# Designing a minibinder against a Paraclostridium acetyltransferase family protein

Target, an acetyltransferase family protein from Paraclostridium: MLITDRLAIRNLTIDDLDILYEYRNNKECSKYQRWEDTSKIYIEYLIDKEKYKIFGVDTGNFAIVNKTSNVIVGDIFFSIKDKTITLGYTIAPKYQRKGYAFEILSEVLLYIDKSFQDYETVALVDPLNEPSIKLLEKLEFVREEYIEKLKSFLYVKV

Starting binder: SLDGLTDAEREVAEQVIQAAFEGDTPEARSLLEKLGNMLRARGVSPEAVKRYLFEVFRQADEARQ

All structures and binding outcomes described here were predicted by computer, and none was measured in an experiment.

## Mutant 1: R29K

Arg29, in helix 2 of the starting binder, lay against Trp35 of the target. Replacing it with lysine left predicted binding essentially unchanged, and the starting design was kept. Lys29 touched the target's Asp37 instead, and the binder settled into a different position, with its Ala28, Leu32 and Phe57 all leaving Trp35. The two arrangements were apparently about equally favorable.

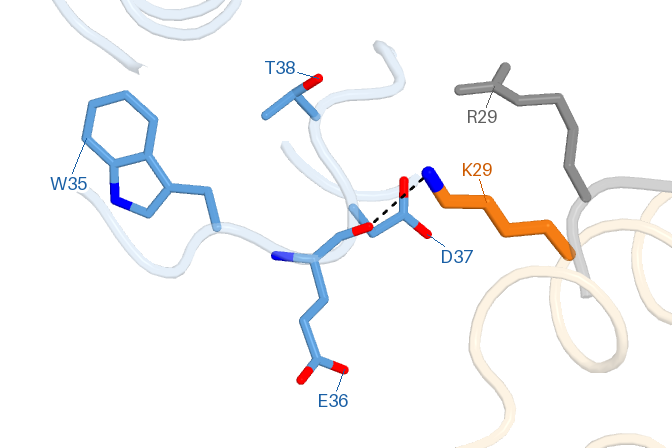
R29K near the target's Trp35, Glu36, Asp37 and Thr38, with the old side chain in gray, the new one in orange and target residues in blue. Dashes in these pictures mark polar contacts in a single prediction; the description keeps to bonds found in a majority of the models.

## Mutant 2: F54Y

Phe54, in binder helix 3, rested on Ile41, Glu44, Tyr45 and Asp48 along a target helix. The replacement with tyrosine gave a predicted loss. Tyr54 kept the other partners but no longer reached Asp48. Tyrosine differs only by a hydroxyl group, so the site may have had no comfortable place for that polar addition.

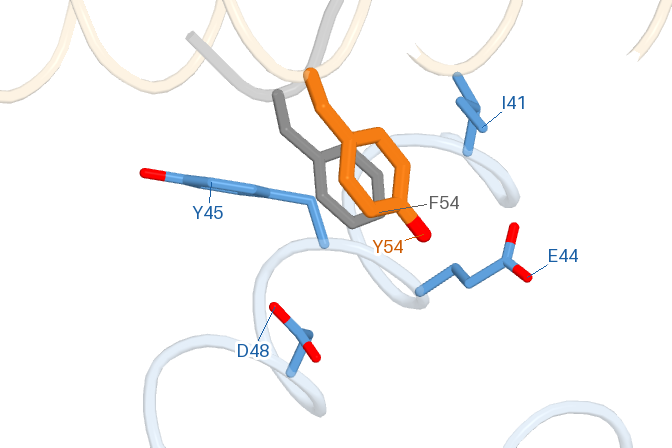
F54Y with the target's Ile41, Glu44, Tyr45 and Asp48.

## Mutant 3: L53G

Leu53, in binder helix 3, only grazed the target's Ile41. Glycine here produced a predicted loss. Gly53 had no lasting contact with the target, and the binder moved: its Ala28 and Leu32 left Trp35, and its Phe54 left Ile41. Binder Lys50 gained packing against Glu44, while binder Asp24 came up against the like-charged Asp37. Glycine removes nonpolar bulk and tends to destabilize helices, so leucine may have been supporting the binding surface.

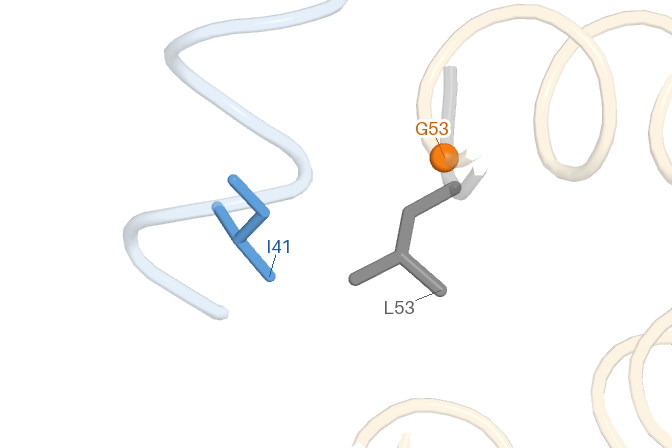
L53G with the target's Ile41.

## Mutant 4: F54Q

Glutamine was next tried in place of binder Phe54, whose ring covered the target's Ile41, Glu44, Tyr45 and Asp48. The predicted loss was large, and the binder could no longer be placed reliably on the target. A flexible, polar amide was probably a poor substitute for a flat, nonpolar ring beside Ile41 and Tyr45.

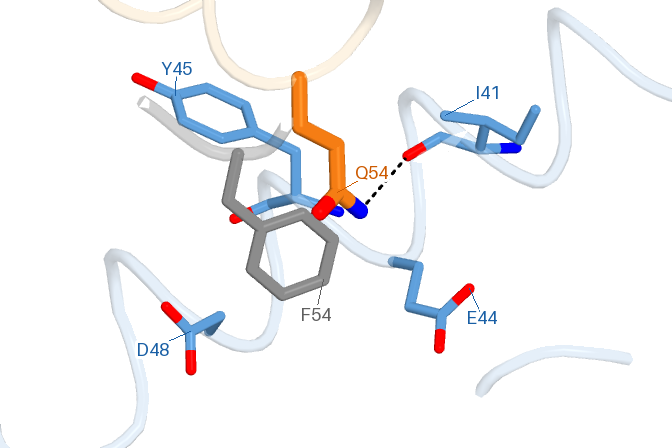
F54Q with the target's Ile41, Glu44, Tyr45 and Asp48.

## Mutant 5: K50A+L53V

Both replacements fell in binder helix 3, where Lys50 touched the target's Ile41 and formed a salt bridge with Glu44, and Leu53 brushed Ile41. Together they caused a large predicted loss, leaving no dependable model of the complex. Alanine cannot form a salt bridge, and valine is shorter than leucine and less suited to a helix. Either could have contributed, and their effects were not separated.

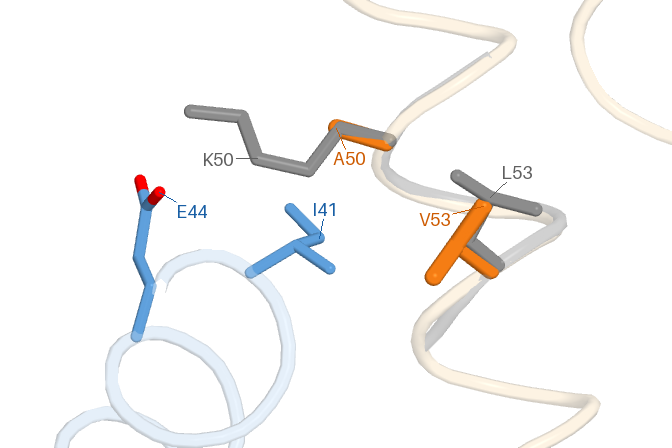
K50A+L53V laid onto the earlier design's pose, with the target's Ile41 and Glu44.

## Mutant 6: R58F

Arg58, in binder helix 3, lay against the target's Tyr45. Exchanging it for phenylalanine led to a predicted loss. Phe58 made only glancing contact with Tyr45, and the binder shifted so that its Ala28, Leu32 and Phe57 came away from Trp35. The long, flexible arginine could presumably lie along the tyrosine ring in a way that a rigid ring could not.

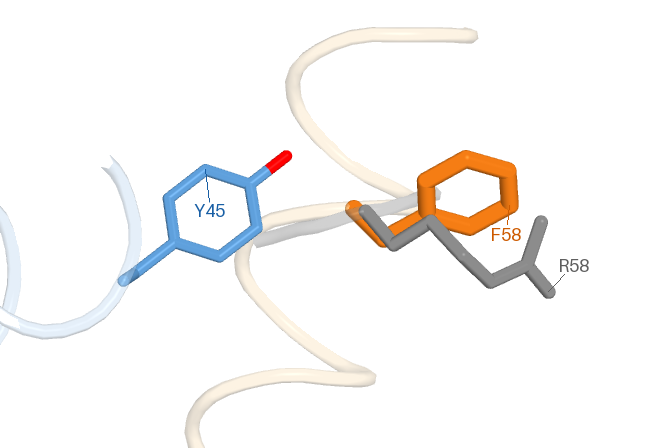
R58F with the target's Tyr45.

## Mutant 7: T25I

Thr25, in binder helix 2, touched the target's Trp35 and hydrogen-bonded to its backbone. Isoleucine brought a predicted gain, and this mutant became the best design so far. Ile25 sat against Glu36 and Asp37 in the target's loop. The binder repositioned, giving up the Trp35 contacts of its Ala28, Leu32 and Phe57, while its Arg29 formed a salt bridge with Asp37. The larger nonpolar side chain and the new charge pair probably outweighed the lost hydrogen bond and packing.

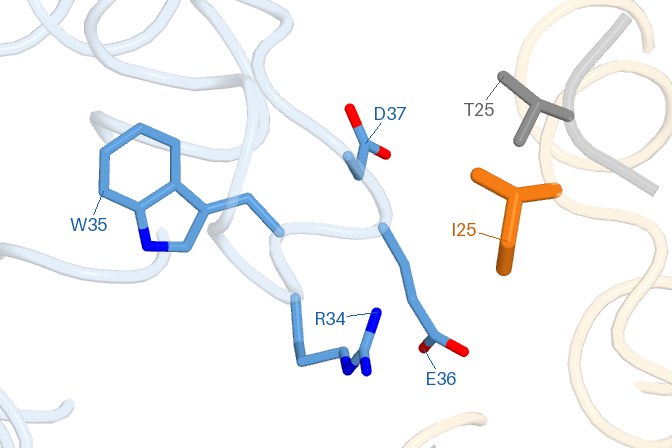
T25I with the target's Arg34, Trp35, Glu36 and Asp37.

## Mutant 8: R29Q+V44L

In the T25I design, binder Arg29 was paired with the target's Asp37, whereas Val44, in a binder loop, had no consistent contact with the target. The double replacement yielded a predicted gain and was carried forward with T25I. Gln29 hydrogen-bonded to Asp37 and nestled against it, while Leu44 remained off the interface. A shorter, neutral hydrogen-bond donor may have fitted the target's loop well, or leucine may have helped the binder's own fold. Neither replacement was tested alone.

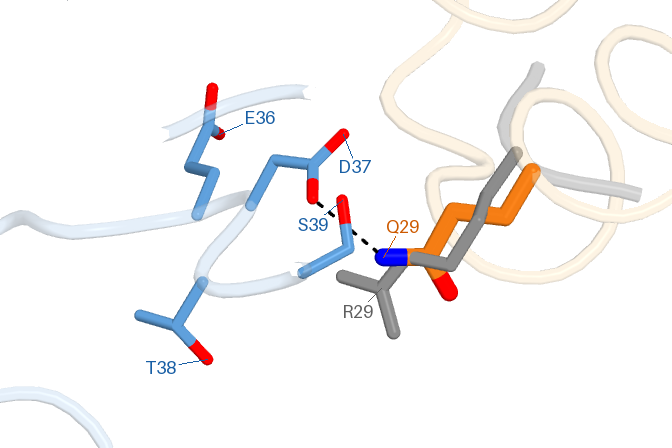
R29Q with the target's Glu36, Asp37, Thr38 and Ser39.

## Mutant 9: F57L

Phe57, in binder helix 3, contacted the target's Ile41, Tyr42 and Tyr45. With leucine there was a further predicted gain, making T25I+R29Q+V44L+F57L the best design so far. Leu57 kept the same partners, and binder Asp61, one helical turn away, now touched Tyr42 and hydrogen-bonded to it. The smaller side chain likely preserved the nonpolar contact while giving Asp61 room to approach the tyrosine.

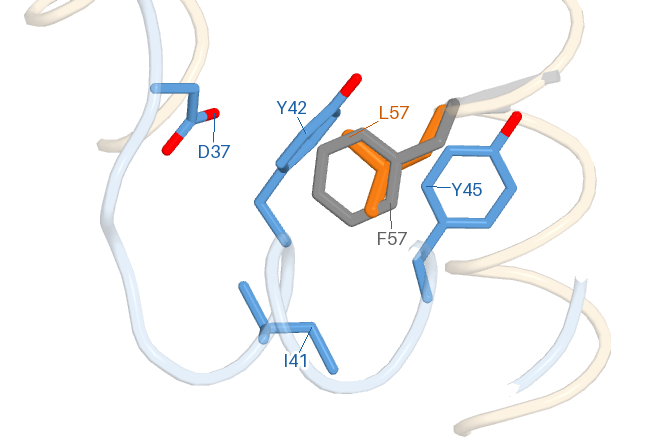
F57L with the target's Asp37, Ile41, Tyr42 and Tyr45.

## Mutant 10: F54W+R64E

In binder helix 3, Phe54 still covered the target's Ile41, Glu44, Tyr45 and Asp48, and Arg64 now formed a salt bridge with Glu36. Replacing both resulted in a large predicted loss. Trp54 retained the partners of phenylalanine, but Glu64 lost the salt bridge and merely skimmed Trp35. The binder slid, its Ile25 and Pro26 meeting Gln33 and its Ala28 meeting Trp35. Ile25 left Glu36 and Asp37, and the hydrogen bond from binder Gln29 to Asp37 broke. Charge repulsion from Glu36, the bulk of tryptophan, or both could have been responsible.

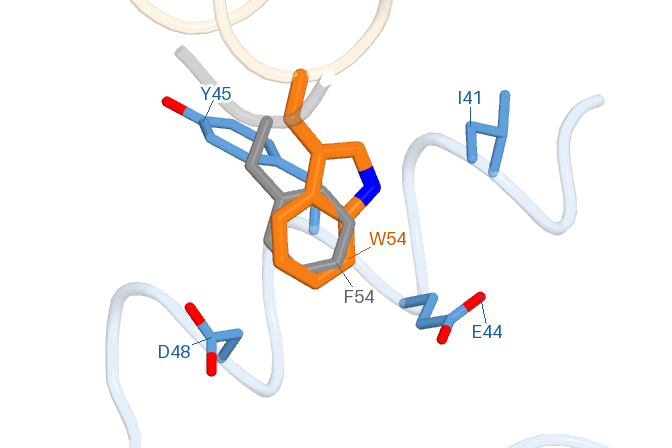
F54W with the target's Ile41, Glu44, Tyr45 and Asp48.

## Mutant 11: I25M

Binder Ile25 rested against the target's Glu36 and Asp37. A predicted loss followed its replacement with methionine. Met25 lost Asp37 and kept only faint contact with Glu36. Since both side chains are nonpolar, the compact, branched shape of isoleucine seemed to matter more than hydrophobicity alone.

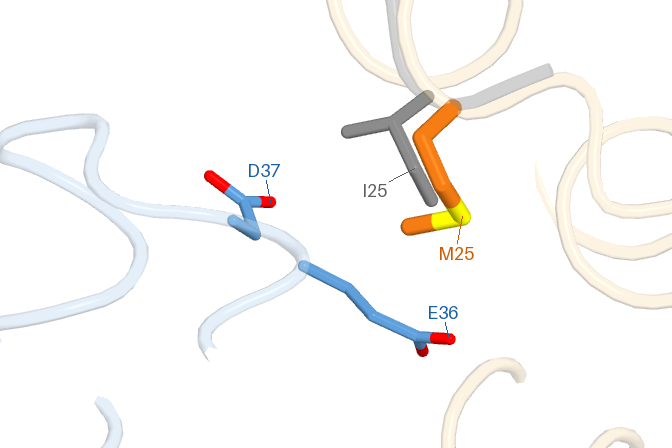
I25M with the target's Glu36 and Asp37.

## Mutant 12: R64N

Arg64, near the end of binder helix 3, formed a salt bridge with the target's Glu36. Changing it to asparagine gave a predicted loss. Asn64 made no sustained contact with the target, probably because it lacked both the reach and the positive charge needed to engage Glu36.

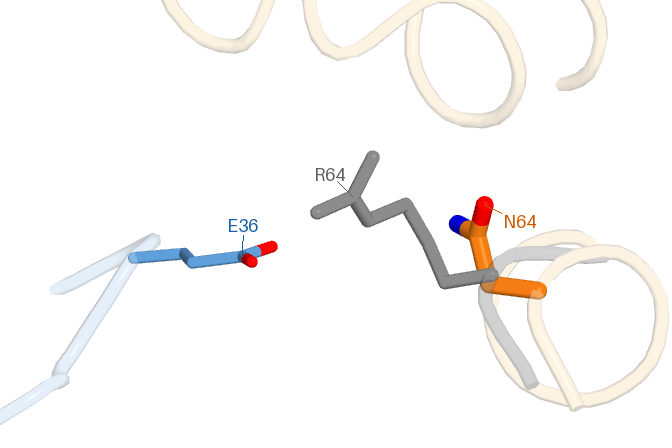
R64N with the target's Glu36.

## Mutant 13: D61M

Asp61, in binder helix 3, hydrogen-bonded to the target's Tyr42 and Tyr45 and also lay against Tyr42. Methionine in its place caused a large predicted loss. Met61 still touched Tyr42, but the hydrogen bonds were gone. A carboxylate is a good acceptor for tyrosine hydroxyl groups, and nonpolar contact apparently could not make up for it.

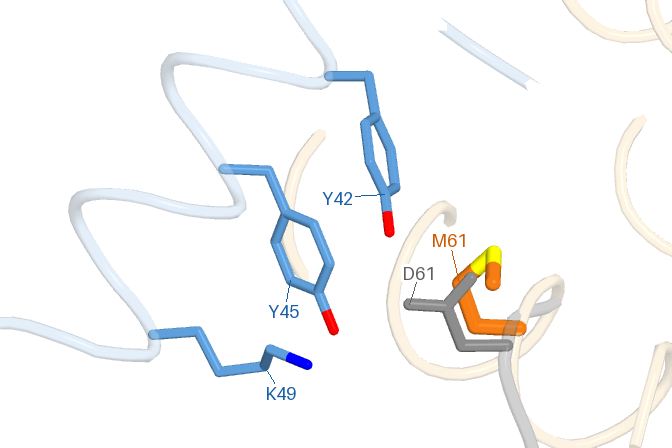
D61M with the target's Tyr42, Tyr45 and Lys49.

## Mutant 14: L32W

Leu32, in binder helix 2, now sat against the target's Ile41. Its replacement with tryptophan came with a large predicted loss. Trp32 contacted Asp37 instead, and binder Gln29 lost its packing against that residue. The bulky indole probably did not fit beside Ile41 and encroached on the space used by Gln29.

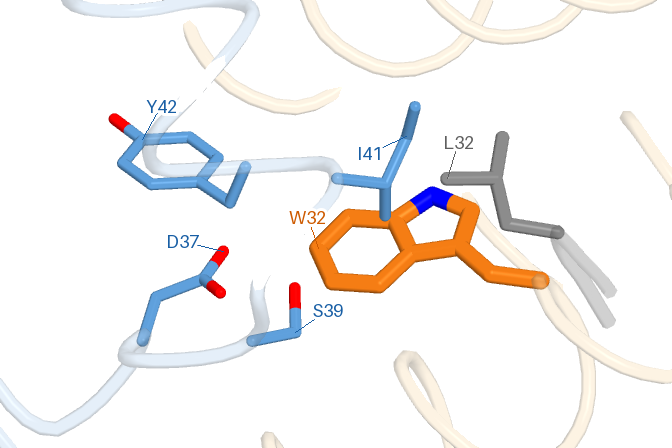
L32W with the target's Asp37, Ser39, Ile41 and Tyr42.

## Mutant 15: D61W

Tryptophan was then substituted for binder Asp61, the hydrogen-bond partner of the target's Tyr42 and Tyr45. The outcome was a large predicted loss. Trp61 touched Glu36 and Tyr42 but hydrogen-bonded to neither tyrosine. As with methionine, extra surface seemed a poor exchange for well-placed acceptor oxygens.

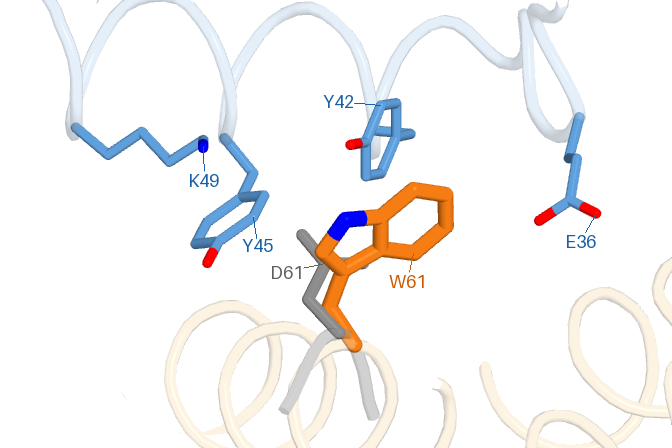
D61W with the target's Glu36, Tyr42, Tyr45 and Lys49.

## Mutant 16: L53Y

In the best design so far, binder Leu53 leaned on the target's Ile41. Tyrosine at this position meant a predicted loss. Tyr53 still met Ile41, but binder Leu32 no longer did, suggesting that the ring crowded out its neighbor. Taken with the loss for glycine, this pointed to a preference for a medium-sized nonpolar side chain.

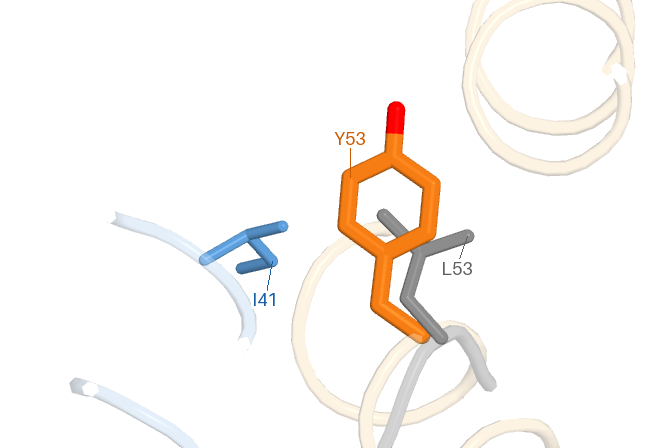
L53Y with the target's Ile41.

## Mutant 17: D61L

Binder Asp61, with its hydrogen bonds to the target's Tyr42 and Tyr45, was replaced with leucine. This was a large predicted loss. Leu61 came only fleetingly near Tyr42, Tyr45 and Lys49. Leucine is closer to aspartate in shape than methionine or tryptophan is, so the common problem was most likely the missing carboxylate.

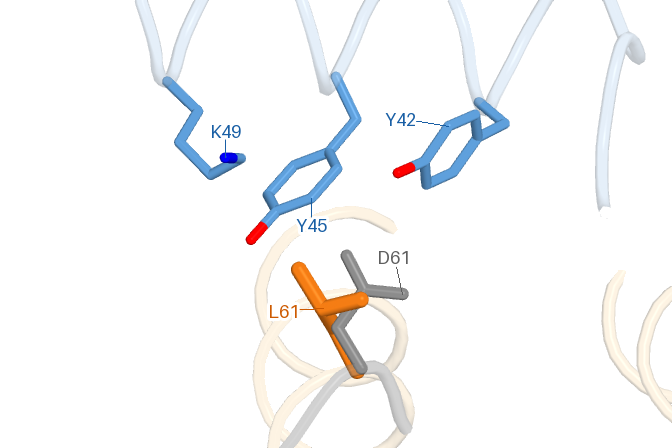
D61L with the target's Tyr42, Tyr45 and Lys49.

## What the target wants from a binder

The best design overall was mutant 9, which carried T25I+R29Q+V44L+F57L. It showed a large predicted gain over the starting binder, and its interface was modelled with confidence.

Final binder: SLDGLTDAEREVAEQVIQAAFEGDIPEAQSLLEKLGNMLRARGLSPEAVKRYLFEVLRQADEARQ

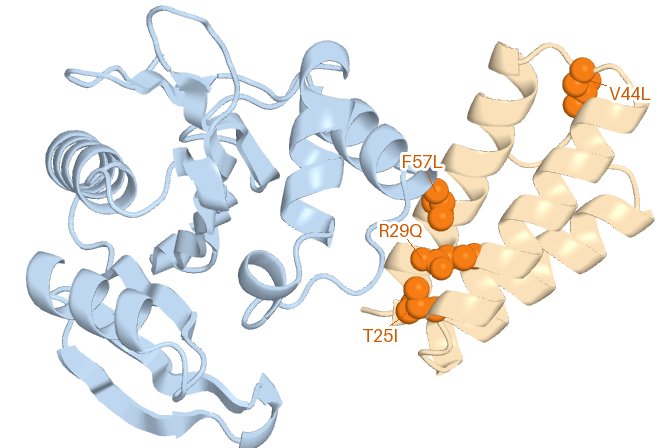
The final complex, with the target in pale blue, the binder in pale orange and side chains that differ from the start as orange spheres.

On the target's helix, the predictions favored nonpolar side chains of the right size around Ile41, Tyr42 and Tyr45. Binder position 54 did best with phenylalanine, and positions 32, 53 and 57 with leucine. Larger aromatic residues were less favorable at those leucine positions, as were glycine at 53 and tyrosine or glutamine at 54.

Polar contacts bordered this patch. The predictions strongly favored binder Asp61, hydrogen-bonded to the target's Tyr42 and Tyr45, over every hydrophobic replacement tried. They also preferred binder Arg58 to phenylalanine against Tyr45. Binder Lys50 kept its salt bridge with the target's Glu44, although its contribution was never isolated.

At the target's acidic loop, the predictions favored branched Ile25 on the binder against Glu36 and Asp37, and a long, positive Arg64 paired with Glu36. Binder Gln29 supplied a hydrogen bond to Asp37, though its gain came jointly with V44L. Contact with the target's Trp35 proved dispensable in the models. Overall, the predictions favored a snug nonpolar center with matched polar partners around it, and disfavored adding bulk to that center or trading those partners for hydrophobic surface.